Student: The target is a helix-turn-helix domain-containing protein from Betaproteobacteria.

Target sequence: MTKSFTPPGQMHLAGVPLPSLAPFNTDNQRELRIIRALATGARTREELDSIAGASNVPDAIAALRRKGLEIPAHREPVVDRDREVVYRGRYRFTDLDLIRTRHLWESA

Starting minibinder: MTPEEIERERARKVALSVIGGYYREAKRDGNKDYTFDFFIAYRRIARAKTLQELKKWYGIGLQFINDFLAQKAQ

Modelled complex:
């Protein structure tokens, strides 16, 4: 019968790990271009190479992940020119990635 | 319905009411940052499949509320 979720801030959320919501920051221009690209949708490595003007996107993604962004990659099947199914990764922002980076892409 | 499912749906109703109220307030204030934050939390609470996910996003929403109210008090 007892209430579990009655008022905001009650201890009934104890034991639920909450992520850091601190704003993400970087001075790296390549990272900023990647962030702005990911804010508008999931991107393949090739799309990010084109948008960010970078040949080293995987290293930039790794650096962003070390700095605290999640940036999962989803594998998708595609049929290559030889009619074989291969899997291609798309990088994307999670909702938390969007929240933490919004000050970097909303004003752009 | 299992006891967890009942608790989840009760919690969802409360969480949506609370976060929805602050979403509307932020939107009325023209505060685009908190409007975005509250929209995300609201959507994730509405779509949460487990009590744990719901509690997580409600907790995140409560942090947004605290920050939003602190900003307004300045």
């Amino acid at each position: 019968m007892t209430k579990s979720f009655t008022p905001p801030g009650q201890m009934h959320l104890a034991g639920v790990p909450l992520p850091s919501l601190a704003p993400f920051n970087t001075d790296n221009q390549r990272e900023l271009r990647i962030i702005r690209a990911l804010a508008t949708g999931a991107r393949t490595r090739e799309e990010l190479d084109s948008i960010a003007g970078a040949s080293n996107v995987p290293d930039a993604i790794a650096a962003l992940r070390r700095k605290g962004l999640e940036i999962p990659a989803h594998r998708e099947p595609v049929v290559d020119r030889d009619r074989e199914v291969v899997y291609r990764g798309r990088y994307r922002f999670t909702d938390l990635d969007l929240i933490r980076t919004r000050h970097l892409w909303e004003s752009a | 319905m299992t006891p967890e499912e009942i608790e989840r749906e009760r919690a969802r109703k409360v969480a949506l009411s609370v976060i929805g109220g602050y979403y509307r307030e932020a939107k009325r204030d023209g505060n685009k940052d908190y409007t975005f934050d509250f929209f995300i939390a609201y959507r994730r609470i509405a779509r949460a499949k487990t009590l744990q996910e719901l509690k997580k996003w409600y907790g995140i929403g409560l942090q947004f509320i605290n920050d939003f109210l602190a900003q307004k008090a300045q």

Tutor: Every structure and change in binding here is a computer prediction, not a laboratory measurement.

Student: What happens with F36V and R44K? In the binder's second helix, Phe36 rests against target Leu98, Ile99, Arg102 and Trp105, and Arg44 forms a salt bridge with target Asp95.

Tutor: The pair is predicted to be severely damaging, leaving no reliable binding arrangement. Valine is probably too short to span that helical surface, although either substitution could contribute.

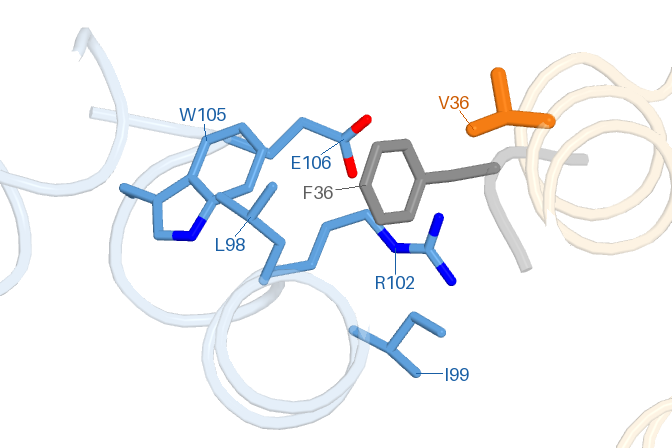
F36V beside target Leu98, Ile99, Arg102 and Trp105, with the old side chain gray, the new one orange and target residues blue. Each close-up shows one of several predicted models, with close polar atoms joined by dashes; a bond that most other predictions lack is treated as absent in the text.

Student: How about F36Y with L51M? Leu51, in the third helix, touches target Phe5.

Tutor: This mutant scores below the parent sequence. The binder shifts, Tyr36 keeps only target Ile99, and Met51 finds no lasting partner. Binder Ala11, Ile40 and Trp57 also lose contacts, so the disturbance may extend well beyond either substitution.

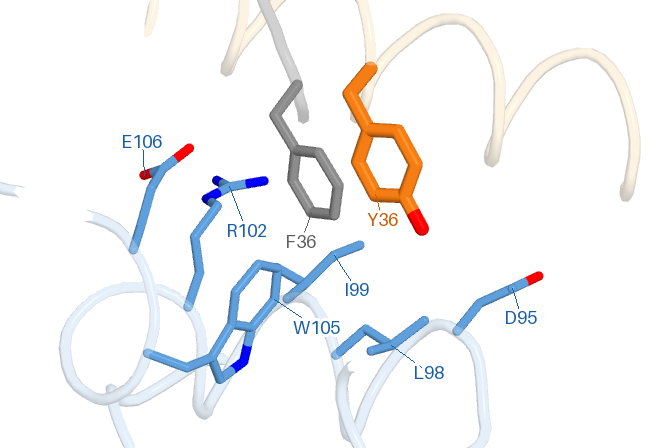
F36Y near target Asp95, Leu98, Ile99, Arg102 and Trp105.

Student: And F36Y with V14A? Val14, in the first helix, grazes target Phe5.

Tutor: That is predicted to be damaging. Tyr36 retains target Leu98, Arg102 and Trp105 but misses Ile99, while Ala14 falls out of contact. Both tyrosine mutants lose ground, suggesting that the added hydroxyl fits poorly, though neither tests it alone.

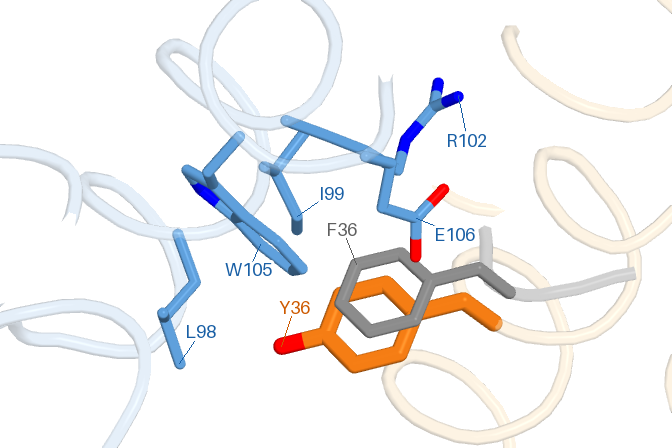
F36Y with target Leu98, Ile99, Arg102 and Trp105.

Student: What about L51A and F64Y in the third helix? Leu51 meets target Phe5, and Phe64 lies against target Leu21 and Ile99.

Tutor: They score far below the parent sequence, with no dependable placement of the binder. Alanine removes nonpolar bulk and tyrosine brings a hydroxyl toward nonpolar neighbors, so either might be responsible.

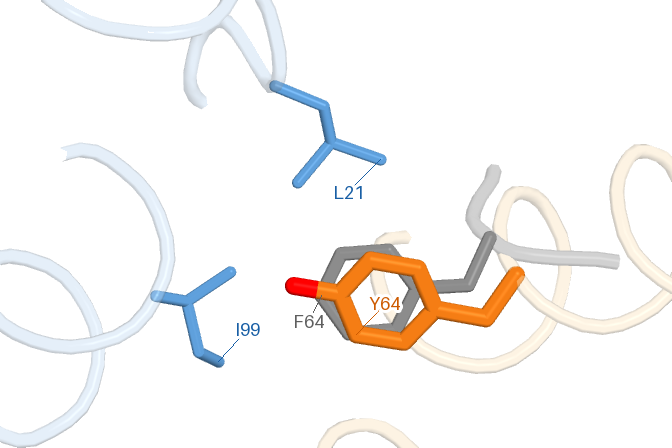
F64Y beside target Leu21 and Ile99.

Student: Suppose F36A removes the ring, together with V18W. Val18, in the first helix, has no consistent target contact.

Tutor: The prediction is damaging, and how the binder sits becomes uncertain. Losing the broad contact of Phe36 is a plausible cause, but a bulky tryptophan could also disturb the binder's own helices.

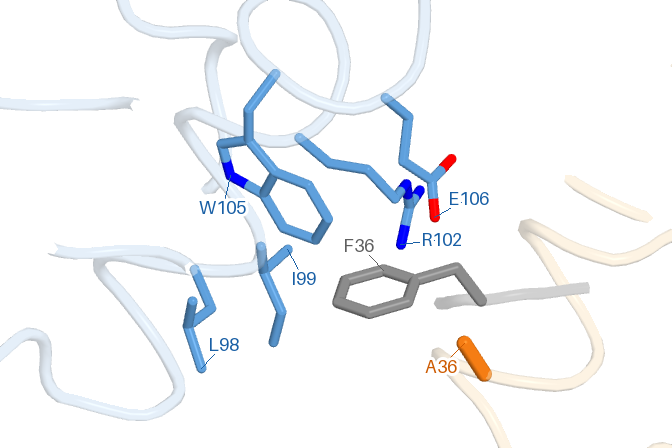
F36A facing target Leu98, Ile99, Arg102 and Trp105.

Student: How do G59Y and I60M fare? In the third helix, Gly59 skims target Leu13 and Leu18, while Ile60 nestles against target Pro19 and Leu21.

Tutor: The mutant falls far below the parent sequence and yields no trustworthy complex. Glycine may let the helix approach the target's loop more closely than tyrosine allows. The loss of isoleucine's branched shape could matter too.

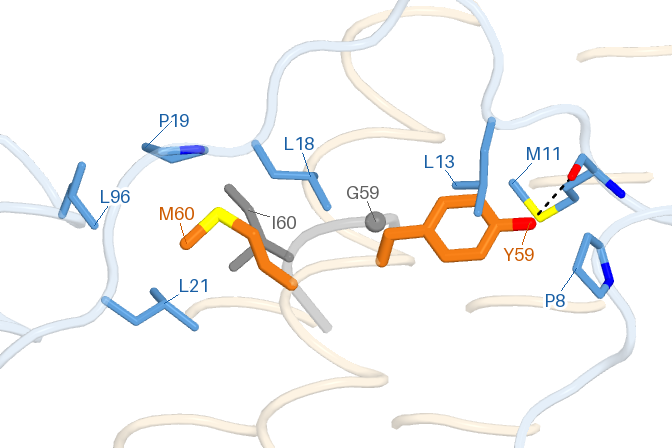
G59Y and I60M near target Leu13, Leu18, Pro19 and Leu21.

Student: What of Q52S and F64N? Gln52, also in the third helix, brushes target Val16, and Phe64 covers target Leu21 and Ile99.

Tutor: These are predicted to be tolerated, scoring about level with the parent sequence, which stays. Ser52 loses contact, Asn64 only grazes target Leu21, and binder Ala11 trades target Phe5 for Met11. The ring at 64 seems dispensable here, so the earlier F64Y result is unlikely to reflect a strict need for phenylalanine.

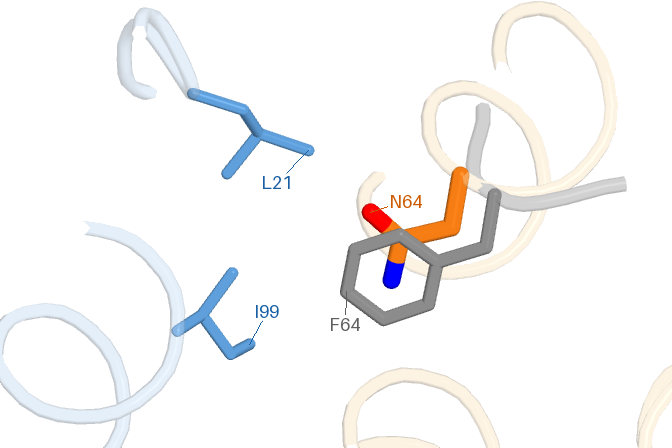
F64N with target Leu21 and Ile99.

Student: And R10K with K32R? Arg10, in the first helix, lightly touches target Thr2, as Lys32 in the second does target Glu106.

Tutor: The predicted effect is neutral, and neither is kept. Lys10 loses its faint contact and Arg32 preserves its own. Both swaps conserve charge at the margins, which probably explains the indifference.

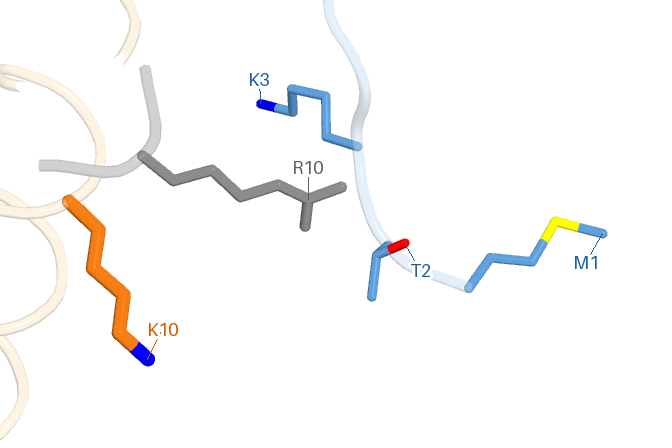
R10K near target Met1, Thr2 and Lys3.

Student: What do V14M and K56V do? Val14 just reaches target Phe5, and Lys56, in the third helix, skirts target Val16, Pro17 and Leu18.

Tutor: Together they are predicted to be advantageous, and both enter the parent sequence. Met14 settles against target Gly9 and Met11, Val56 against target Val16, and binder Leu54 gains target Met11. Nonpolar side chains seem to suit this largely hydrophobic loop, though the credit cannot be divided.

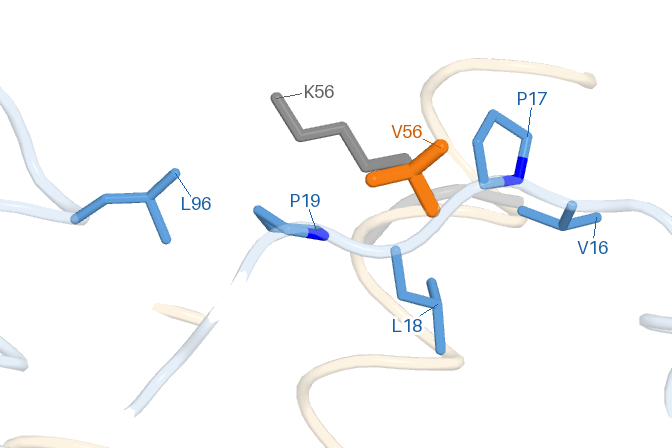
K56V beside target Val16, Pro17, Leu18 and Pro19.

Student: On that background, what about R44K and Q52H? Arg44 pairs with target Asp95, and Gln52 lightly meets target Val16 and Pro17.

Tutor: The result scores below the parent sequence. Lys44 keeps the salt bridge and His52 keeps the light contacts. Elsewhere, binder Tyr58 loses target Leu13, while binder Val18 and Tyr22 gain contacts. These changes offer no clear explanation.

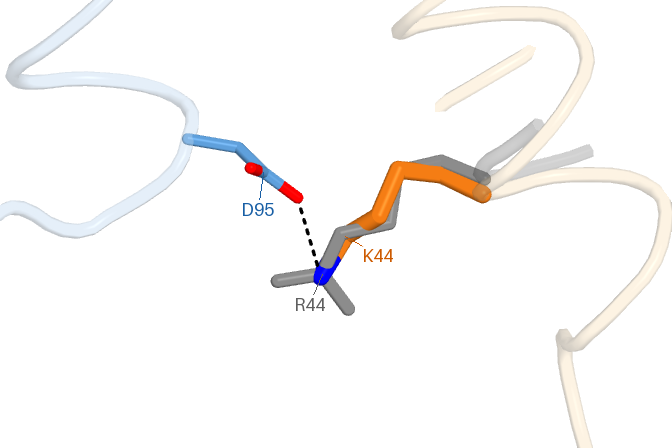
R44K beside target Asp95.

Student: And R43E with R44I? Both arginines, in the second helix, form salt bridges with target Asp95.

Tutor: Heavy damage is predicted. Glu43 has no stable contact, and Ile44 touches the aspartate without balancing its charge. Removing both positive partners while adding a negative one probably makes this patch unfavorable.

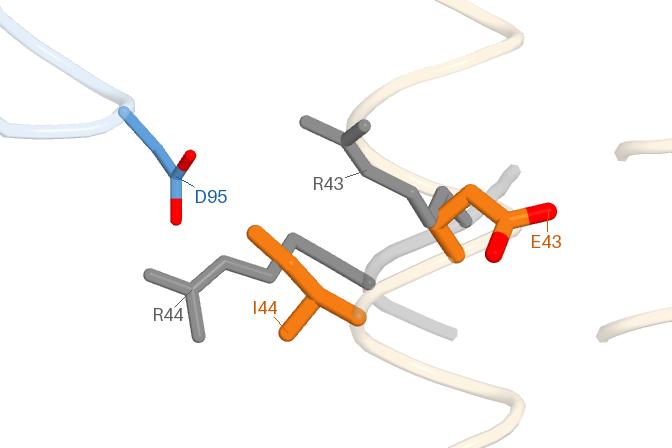
R43E and R44I with target Asp95.

Student: How about D33K and G59F? Asp33, in the second helix, has a salt bridge and a backbone hydrogen bond with target Arg102, but lies near target Glu106. Gly59 skims target Leu13 and Leu18.

Tutor: This mutant scores far below the parent sequence. Lys33 puts positive charge beside target Arg102, probably turning attraction into repulsion. Phe59 does engage both leucines, but binder Phe36 loses target Ile99 and binder Asp37 loses packing against Arg102. Crowding at 59 may contribute, as suspected with tyrosine.

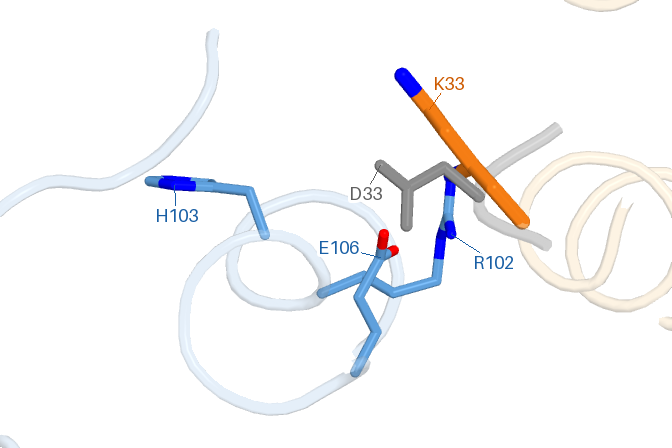
D33K near target Arg102, His103 and Glu106.

Student: What happens with A11E and Y34M? Ala11, in the first helix, now grazes target Met11, while Tyr34, in the second, has no persistent target partner.

Tutor: The pair scores above the parent sequence and is carried forward. Glu11 lies against target Met11, perhaps using the nonpolar stem of its longer side chain, and Met34 brushes target Arg102. Binder Asp33 also no longer sits close to target Glu106, which may ease repulsion. Neither substitution is tested separately.

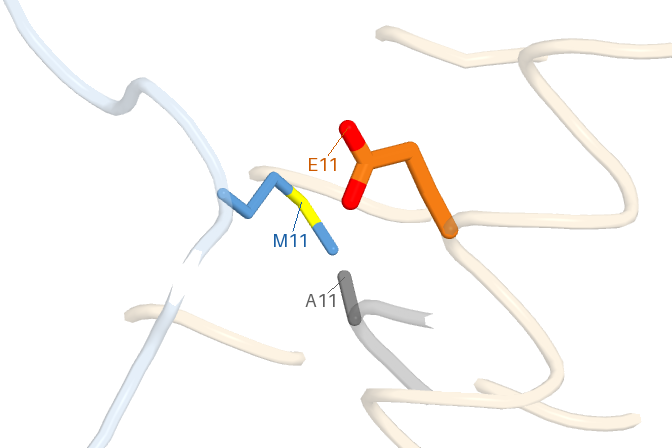
A11E beside target Met11.

Student: And D37E with Q63E? Asp37, in the second helix, leans on target Arg102 and forms a salt bridge with it. Gln63, in the third, contacts target Leu21.

Tutor: They are predicted to be strongly damaging. Despite keeping the charge, Glu37 loses the salt bridge and only grazes target Ile99. Glu63 still meets target Leu21, now placing a charge against a nonpolar side chain. Either could be costly.

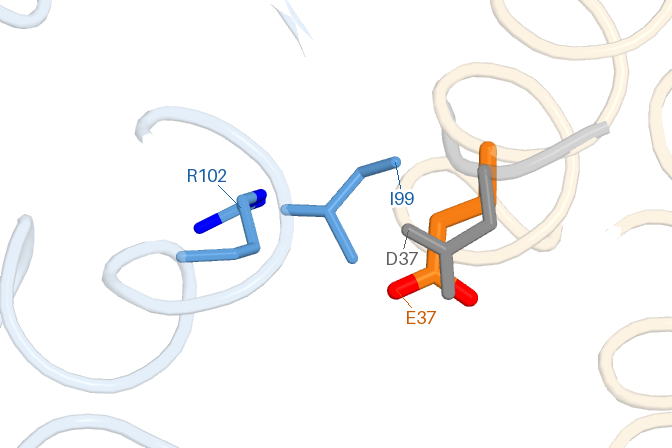
D37E with target Ile99 and Arg102.

Student: What about D37F and R44A? The old residues make salt bridges with target Arg102 and Asp95, respectively.

Tutor: This combination is predicted to be advantageous and becomes the parent sequence. Phe37 lies across target Ile99 and Arg102, while Ala44 hardly reaches Asp95. An aromatic ring can cover isoleucine and stack with arginine, which may outweigh the lost bridges. Binder Asp33 and Arg43 still supply opposite charges. How much each substitution contributes is unresolved.

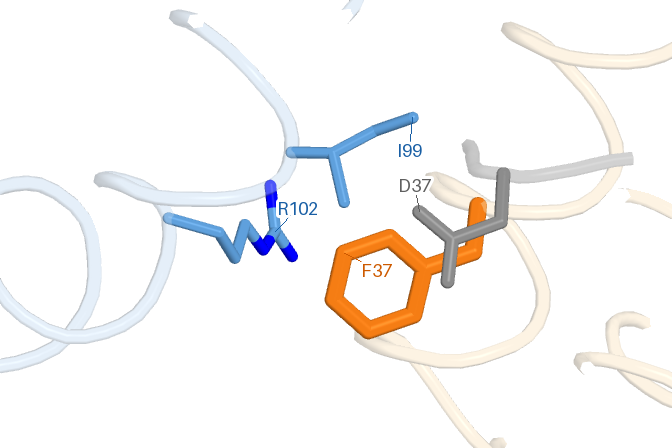
D37F beside target Ile99 and Arg102.

Student: How do A44G and V56I compare? Ala44 is in marginal contact with target Asp95, and Val56 rests on target Val16.

Tutor: They are tolerated in the prediction, with no clear gain, so the parent sequence stands. Gly44 stays marginal, and Ile56 contacts target Pro19 instead. Position 44 apparently needs little side chain now, and 56 seems to accept either branched residue.

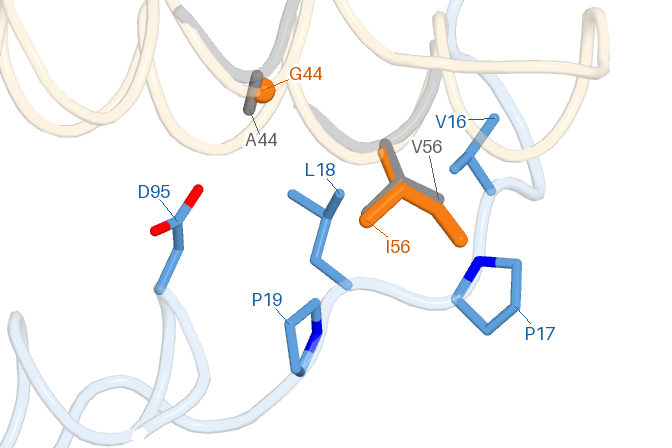
V56I and A44G with target Val16, Pro19 and Asp95.

Student: And A44L with L54K? Ala44 skims target Asp95, and Leu54, in the third helix, sits against target Met11.

Tutor: The mutant scores far below the parent sequence. Leu44 presses on target Asp95, Lys54 loses Met11, and binder Trp57 loses target Asp95 and Ile99. Leucine may crowd the aspartate, as isoleucine may have earlier, while lysine gives up a hydrophobic contact and could unsettle the binder's core.

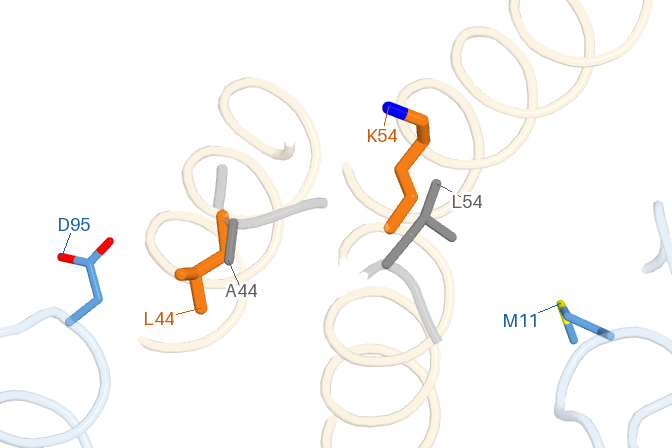
A44L and L54K near target Asp95 and Met11.

Student: Which design is best overall?

Tutor: The one carrying A11E, V14M, Y34M, D37F, R44A and K56V. It scores far above the starting design, and its interface is predicted with confidence.

Final sequence: MTPEEIERERERKMALSVIGGYYREAKRDGNKDMTFFFFIAYRAIARAKTLQELKVWYGIGLQFINDFLAQKAQ

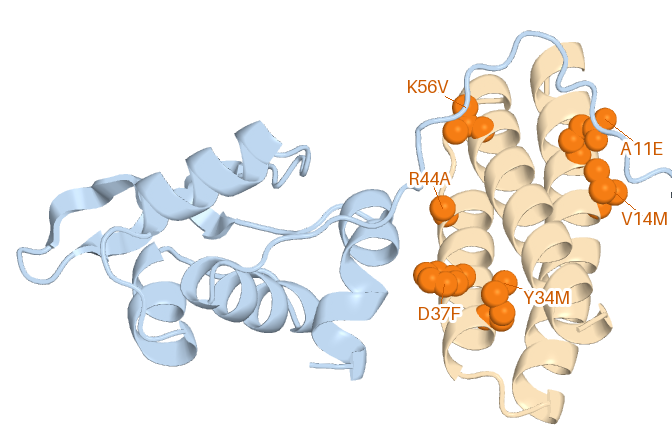
The final complex, with the target pale blue, the binder pale orange and side chains that differ from the start as orange spheres.

Student: So what does this target want from a binder?

Tutor: The predictions favor nonpolar coverage of two regions, though paired substitutions make each individual preference an inference. On the target's helical surface, binder Phe36 covers Leu98, Arg102 and Trp105, while binder Phe37, Ile40 and Trp57 gather around Ile99. Phenylalanine looks best at 36, since every mutant replacing it scores lower. Beside these, an acid at binder position 33 complements target Arg102, and arginine at 43 complements target Asp95. Once Phe37 is present, a small residue suffices at 44.

Along the target's loop, the predictions favor methionine at binder position 14 and leucine at 54 against Met11, which binder Glu11 and Tyr58 also touch. Binder Lys55 lies along the loop and hydrogen-bonds to the backbone of target His12. Branched nonpolar residues suit binder position 56, near target Val16, and 60, against target Pro19 and Leu21. The ring at binder position 64 appears less essential.

The predictions argue against reversing the binder's charges at 33 or 43, aromatic bulk at 59, bulky aliphatic residues at 44, lysine at 54, and glutamate at 37 or 63.